Substitutions in an antibody Fv modelled against an Acinetobacter acyl-CoA thioesterase

The target was an acyl-CoA thioesterase from Acinetobacter, possibly a single domain of it: MRNHFKQAKFVSQITWTVEMDAILIENSGLDIQALEQLLNVEEIEIQERKRILGLIKRNRQLRKIF

The starting Fv had these heavy (HC) and light (LC) chains, each numbered sequentially: VH: QVQLQESGPGLVKPSETLSLTCTVSGGSISNLYLSWGWIRQPPGKGLEWIGSILSIGNTAYNPSLKSRVTISVDTSKNQFSLKMNSMTAADTAVYYCARLRPFLMNKGRLYVTKTFDYWGQGTLVTVSS VL: QSALTQPPSVSGAPGQRVAISCTGSSANIGPDSFVHWYQQLPRTAPKLLIYGDSKRPSGVPDRFSGSQSGTSASLVITGLQPEDEADYFCQSTGDSPLVKVFGTGTKVTVL

In silico complex, binder last:
């Protein structure tokens, strides 16, 4: 509820399949531009999907995942 | 060895739809990381990328052609296809299918770059009334 | 999307060195992109010649070499042979990351 109007909600323009998620997870250590090339999916879509799946370190600081 | 072969009509009337099929042999189209592309070359001119498709169905298209191009894959037949609507004389060209292979490259960080490493022999498509 | 710029033709005698330039915008050729080269012999399909700026696929002689600097790439043929007479095309990223763009092509003539 707080920050509702500050957060522009990204709406995916594509449907992610199990196979796309598998490729993303298997190669999650690669940079976004590399993933974009592997999947034929634009960077913004990959950024959001990685965030949804819990695969991304936070942009402002390197968060430890574990 | 992987081989690619284009098939389809060599003559298309103006305003009609081109439909081409590429048959892949000596390898599987189902590899998740390989892409399959269409490229054309007007007689005596250069190469123009039309688009490509992953076996999982994700496409990328040349923005100048995207509104009239559909690329599809049929893994059961080991084939991928091109449809191009609203053909004109400017679309007369040799049409190639090709495999697009990813490479991991290190240039201070890891990149993926894709290259067309196997090509079909090409098929001439003439657009004429 | 404009094609990458190449000279229309270059020529050399057998045994000589020729160089083919390939120039684009910083979106096309730069630190985060890679240039590939294709050889097209007369009446045949293109064949991958150089990938990743400078790497040779198996079967490509070491007299073919590639490099990238700034917004340009170069293909060099040393020890020019009659069978090198062909069209040569560079290829890189278009103005958007998923777009592929070829160069205008260079005809190599062996004198």

All structures and outcomes described here were predicted by computation, and none was measured.

The first variant carried HC F103E, replacing a CDR-H3 phenylalanine that had no persistent target contact. The modelled interface improved, and this became the best design so far. The glutamate made no persistent contact either, but HC Y111 now packed on target Q33 and the HC V112 backbone hydrogen-bonded to it, while HC R109 lost its bond to that residue. The benefit was probably indirect, arising from how the loop settled.

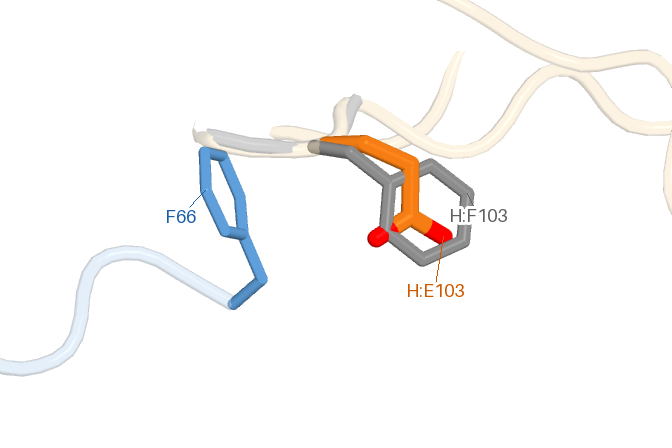
HC F103E near target F66, with the old side chain in gray, the new one in orange and the target in blue. Each close-up shows one of several predicted models, with close polar atoms joined by dashes; the description keeps to bonds found in a majority of the models.

The next variant combined HC I56A, HC L104F and LC K100S. HC I56 had packed on target E19, while HC L104 and LC K100 had only grazed target L30 and Q37, respectively. It scored far below the best design so far and gave no reliable binding pose. The responsible substitution could not be identified.

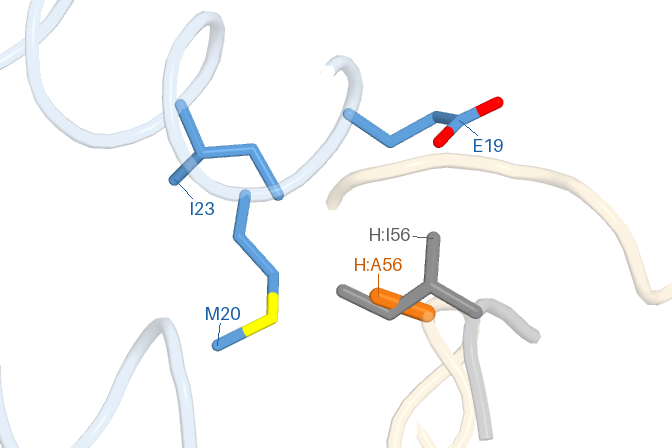
HC I56A with target E19, M20 and I23.

HC P102A, HC Y111V and LC P97T were then introduced together. The original residues had, in that order, packed on target L38, packed on target Q33 and made a backbone hydrogen bond to target Q37. Predicted binding was much weaker, and the Fv could not be placed with confidence. Removing the prolines may have loosened both CDR3 loops, although the effects were not separable.

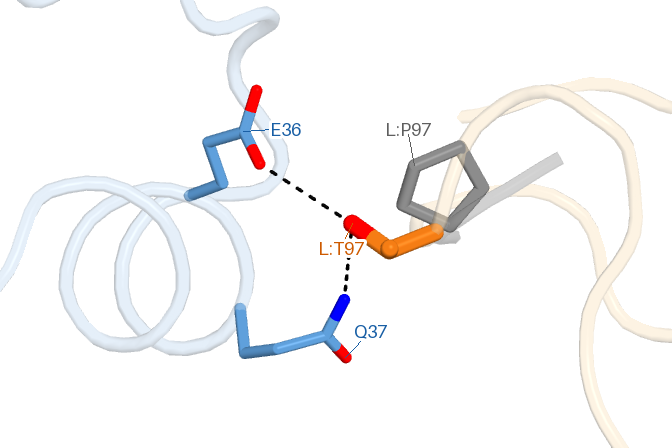
LC P97T with target E36 and Q37.

LC L98N replaced a CDR-L3 leucine lying against target E36, Q37, N40 and V41. The modelled interface deteriorated sharply, leaving no dependable pose. Although most of these neighbors are polar, the leucine probably covered their nonpolar portions and the valine in a way that an amide could not.

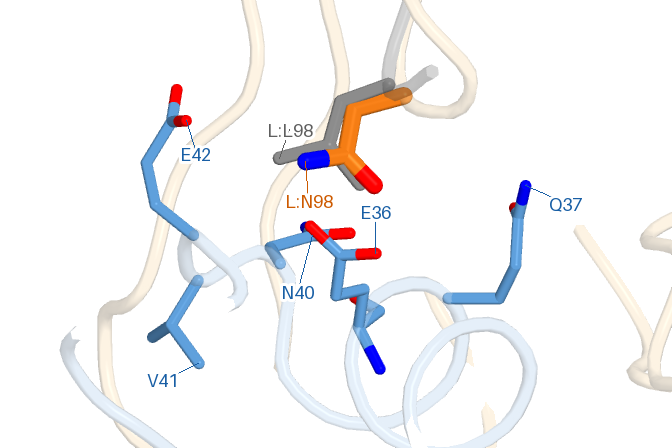
LC L98N with target E36, Q37, N40, V41 and E42.

HC E103W exchanged the glutamate, which had no lasting target contact, for tryptophan. This was predicted to be very harmful, and no credible pose emerged. As both phenylalanine and tryptophan fared worse than glutamate, a bulky aromatic ring may disturb the loop here.

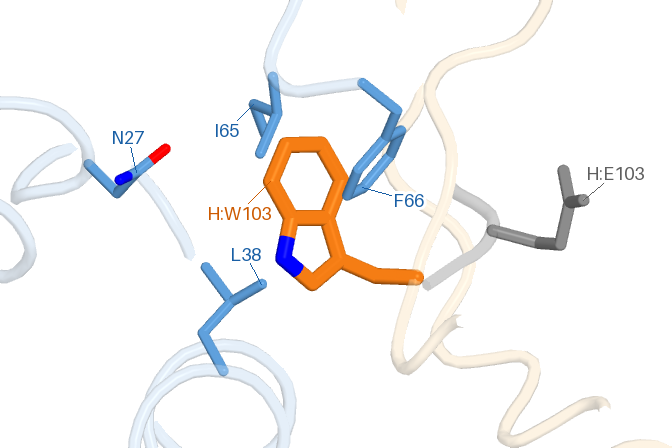
HC E103W with target N27, L38, I65 and F66.

LC L98P again altered the leucine that packed on target E36, Q37, N40 and V41. The variant scored far below the best design so far and lacked a well-defined pose. Proline is nonpolar but short and constrains the backbone, so the two results together suggested a need for leucine's reach and shape as well as its hydrophobicity.

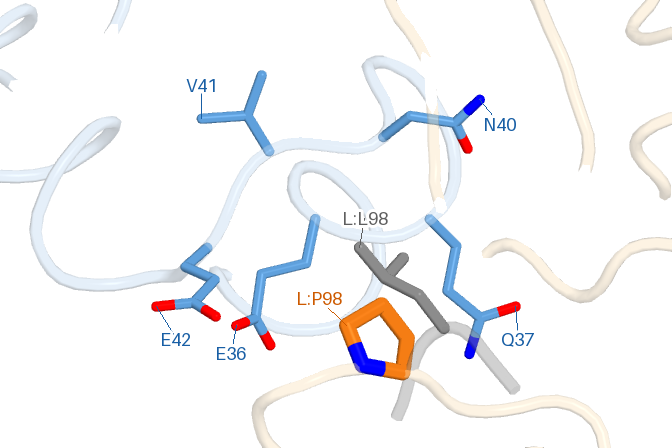
LC L98P with target E36, Q37, N40, V41 and E42.

LC P97G removed the ring of the adjacent proline, whose backbone hydrogen-bonded to target Q37. Predicted binding was weaker. The bond survived, and LC S96 even gained one to target E42, so the contacts did not explain the decline. Glycine's flexibility may have made the loop costlier to hold in place.

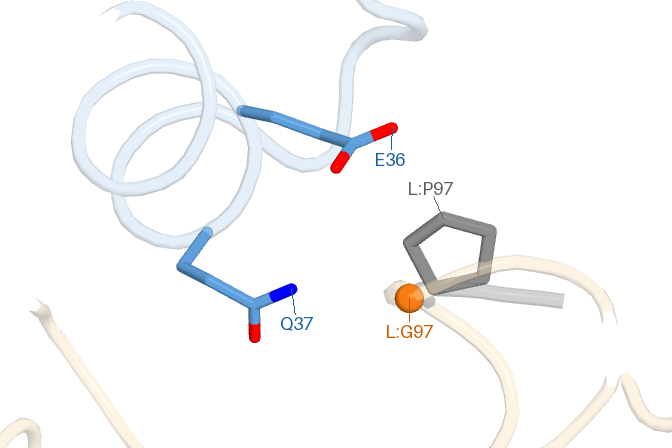
LC P97G with target E36 and Q37.

HC P102Y put a large aromatic residue in place of the proline resting on target L38. The modelled interface deteriorated greatly. The tyrosine found no stable contact, and packing was lost between HC Y33 and target I23, HC L110 and target L30, and HC Y111 and target Q33. Such scattered losses suggested that the compact proline helped seat CDR-H3 and its neighbors.

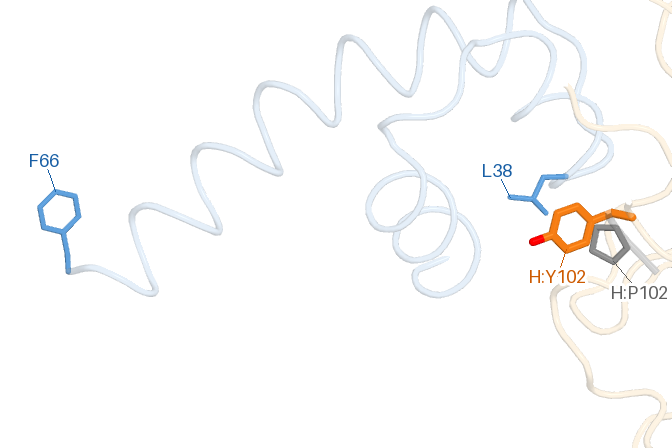
HC P102Y with target L38 and F66.

Another variant combined HC L54I, R109G and V112W. HC L54 had packed on target L39 and N40, and HC R109 had formed a salt bridge with target D31. HC V112 had contacted target A34, Q37 and L38 and bonded to target Q33 through its backbone. The set was predicted to be severely harmful and yielded no trustworthy pose. Altered leucine packing, the missing charge and crowding by tryptophan were all plausible causes.

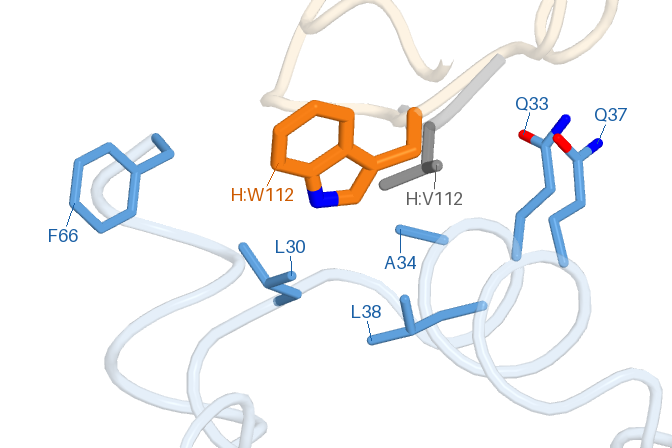
HC V112W with target L30, Q33, A34, Q37, L38 and F66.

HC N58V changed a CDR-H2 asparagine that packed on target M20, hydrogen-bonded to the target L39 backbone and used its own backbone to bond to target N40. Predicted binding was much weaker. Valine packed on target M20 and N40 but made neither bond. HC L32 also lost contact with target I23, as did HC Y111 and V112 with target Q33. The amide probably anchored the loop in a way that packing alone could not.

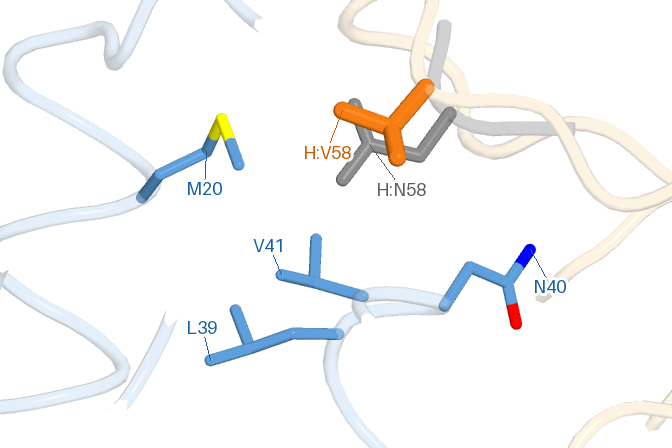
HC N58V with target M20, L39, N40 and V41.

HC Y111F removed the hydroxyl from the tyrosine packed on target Q33. It was predicted to be harmless but scored about level with the best design so far and was not kept. Phenylalanine only brushed target A34, and the HC V112 backbone bond to target Q33 disappeared. The hydroxyl therefore seemed dispensable.

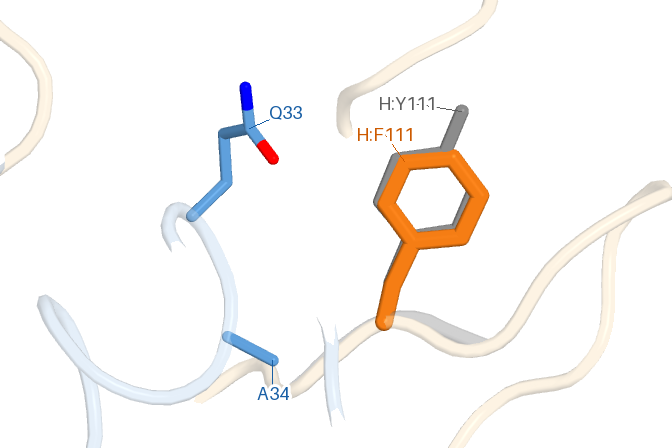
HC Y111F with target Q33 and A34.

HC S55V, L110E and Y111L were tested together. The serine had no persistent contact, the leucine packed on target L30 and the tyrosine on target Q33. The combination was predicted to be helpful and became the best design so far. HC V55 still made no lasting contact, HC E110 kept the packing on target L30, and HC L111 reached both target D31 and Q33, although HC L32 lost target I23. Leucine may have fitted this edge better than a ring, but no single substitution could be credited.

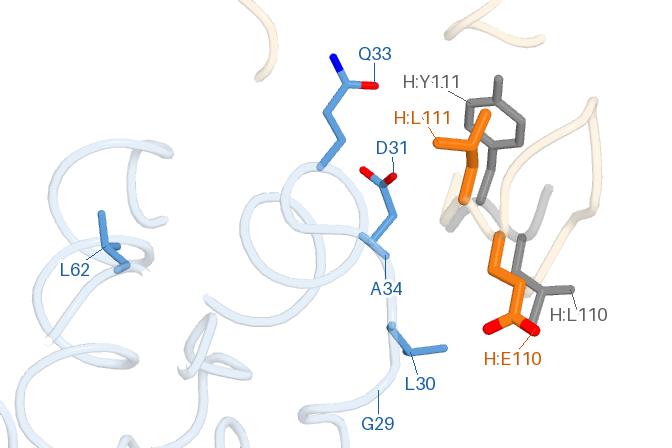
HC L110E and Y111L with target G29, L30, D31, Q33, A34 and L62.

HC L54I and R109G were next paired with LC D32Q. HC L54 had packed on target L39 and N40, HC R109 had held the salt bridge to target D31, and LC D32 had lightly touched target Q33. The variant scored far below the best design so far, with no reliable pose. Both variants containing the HC pair had now fared badly, which cast suspicion on it without isolating either member.

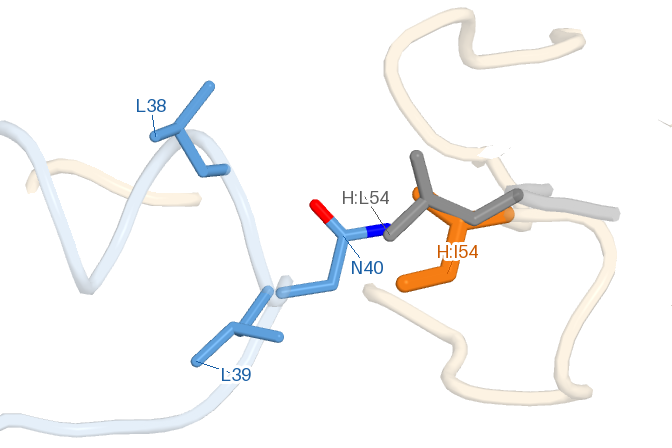
HC L54I with target L38, L39 and N40.

HC K107R exchanged one basic residue for another at a CDR-H3 position without steady target contact. The modelled interface improved, making this the best design so far. The arginine itself stayed off the target. However, HC R109 gained packing on target D31, HC E110 formed a backbone-to-backbone hydrogen bond with it, and the LC D32 backbone bonded to target Q33. An indirect adjustment of the loop was the likeliest explanation.

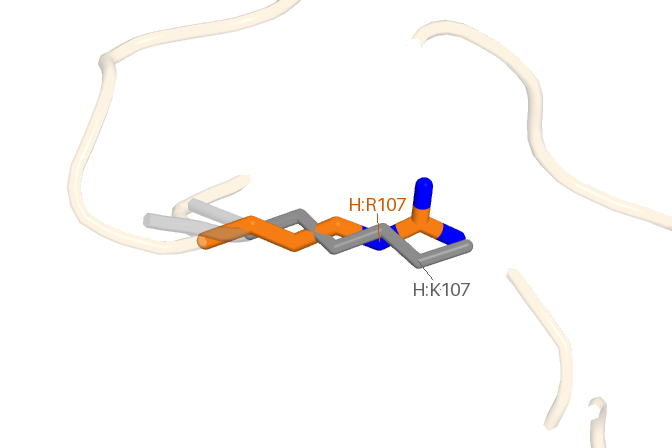
HC K107R, with no target residue close enough to be drawn.

HC P102Y was tried in this background, where the proline packed on target L38 and F66. It was again predicted to be very harmful. Tyrosine kept only the target L38 contact. HC Y33 lost its packing on target I23, HC R109 its packing on target D31, and HC N58 its backbone bond to target N40. As before, the larger side chain appeared to unsettle the wider interface.

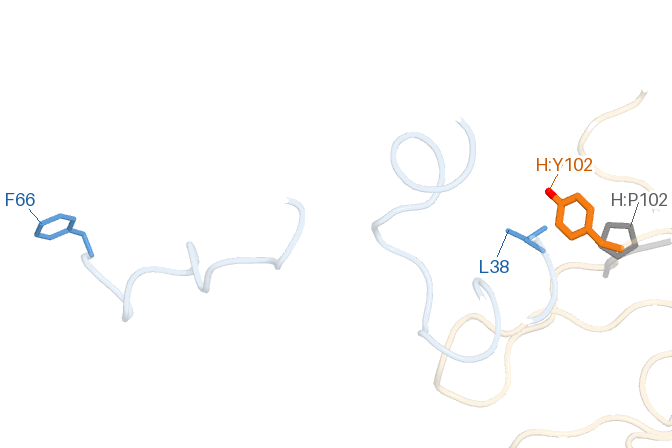
HC P102Y with target L38 and F66.

HC L104R, HC L111R and LC K100R introduced arginines together. HC L104 had packed on target L30 and L62, HC L111 had packed on target D31 and Q33, and LC K100 had hydrogen-bonded to target Q37. Predicted binding was weaker. HC R111 formed a salt bridge with target D31 and LC R100 kept its bond, but HC R104 lost target L62, and the contacts gained with HC K107R vanished. The new charge pair apparently did not offset these losses, though the individual contributions remained unknown.

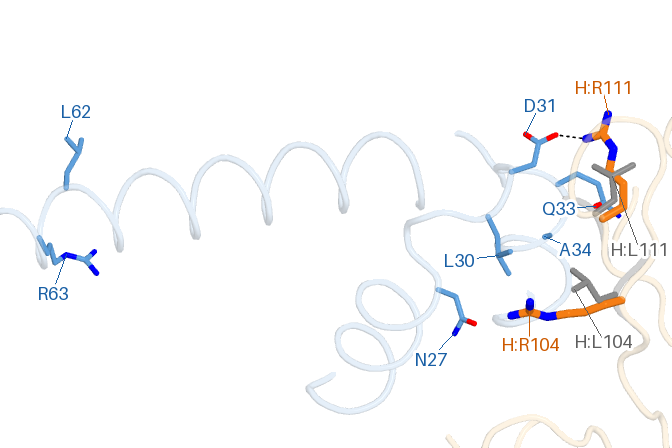
HC L111R and L104R with target N27, L30, D31, Q33, A34, L62 and R63.

The best design overall carried HC S55V, F103E, K107R, L110E and Y111L, with an unchanged LC. It scored far above the starting design and had a confidently predicted interface: VH: QVQLQESGPGLVKPSETLSLTCTVSGGSISNLYLSWGWIRQPPGKGLEWIGSILVIGNTAYNPSLKSRVTISVDTSKNQFSLKMNSMTAADTAVYYCARLRPELMNRGRELVTKTFDYWGQGTLVTVSS VL: QSALTQPPSVSGAPGQRVAISCTGSSANIGPDSFVHWYQQLPRTAPKLLIYGDSKRPSGVPDRFSGSQSGTSASLVITGLQPEDEADYFCQSTGDSPLVKVFGTGTKVTVL

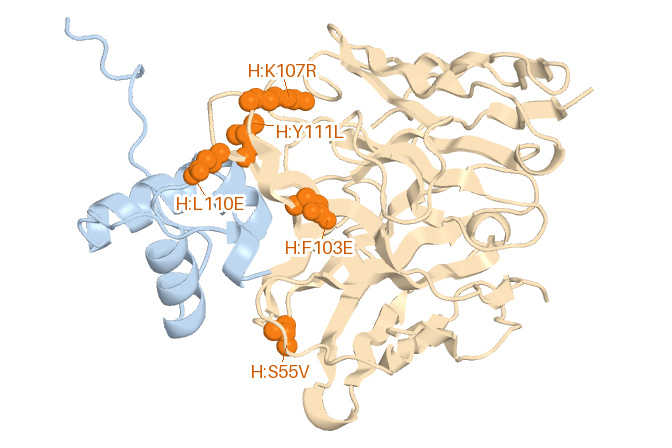
The final complex, with the target in pale blue, the binder in pale orange and the side chains that differ from the start as orange spheres.

The predictions favored well-fitted nonpolar side chains over the target's hydrophobic residues. These were HC P102 on target L38 and F66, HC L104 on target L30 and L62, HC V112 on target A34 and L38, HC L54 on target L39, and LC L98 on the stretch from target E36 to V41. HC Y33 covered target I23, L38 and I65 while hydrogen-bonding to target N27. The polar anchors were an amide at HC 58 for the target L39 backbone, a positive charge at HC 109 for target D31, and lysines at HC 114 and LC 100 for target Q37. Single substitutions most clearly supported keeping HC N58, HC P102, LC P97 and LC L98, and also favored glutamate at HC 103 and arginine at HC 107, neither of which steadily touched the target. The predictions argued against bulky aromatics at HC 102 or 103, valine at HC 58, glycine at LC 97, and asparagine or proline at LC 98. On less direct evidence, they also disfavored changing HC L54 and R109 together or trading interface leucines for arginines.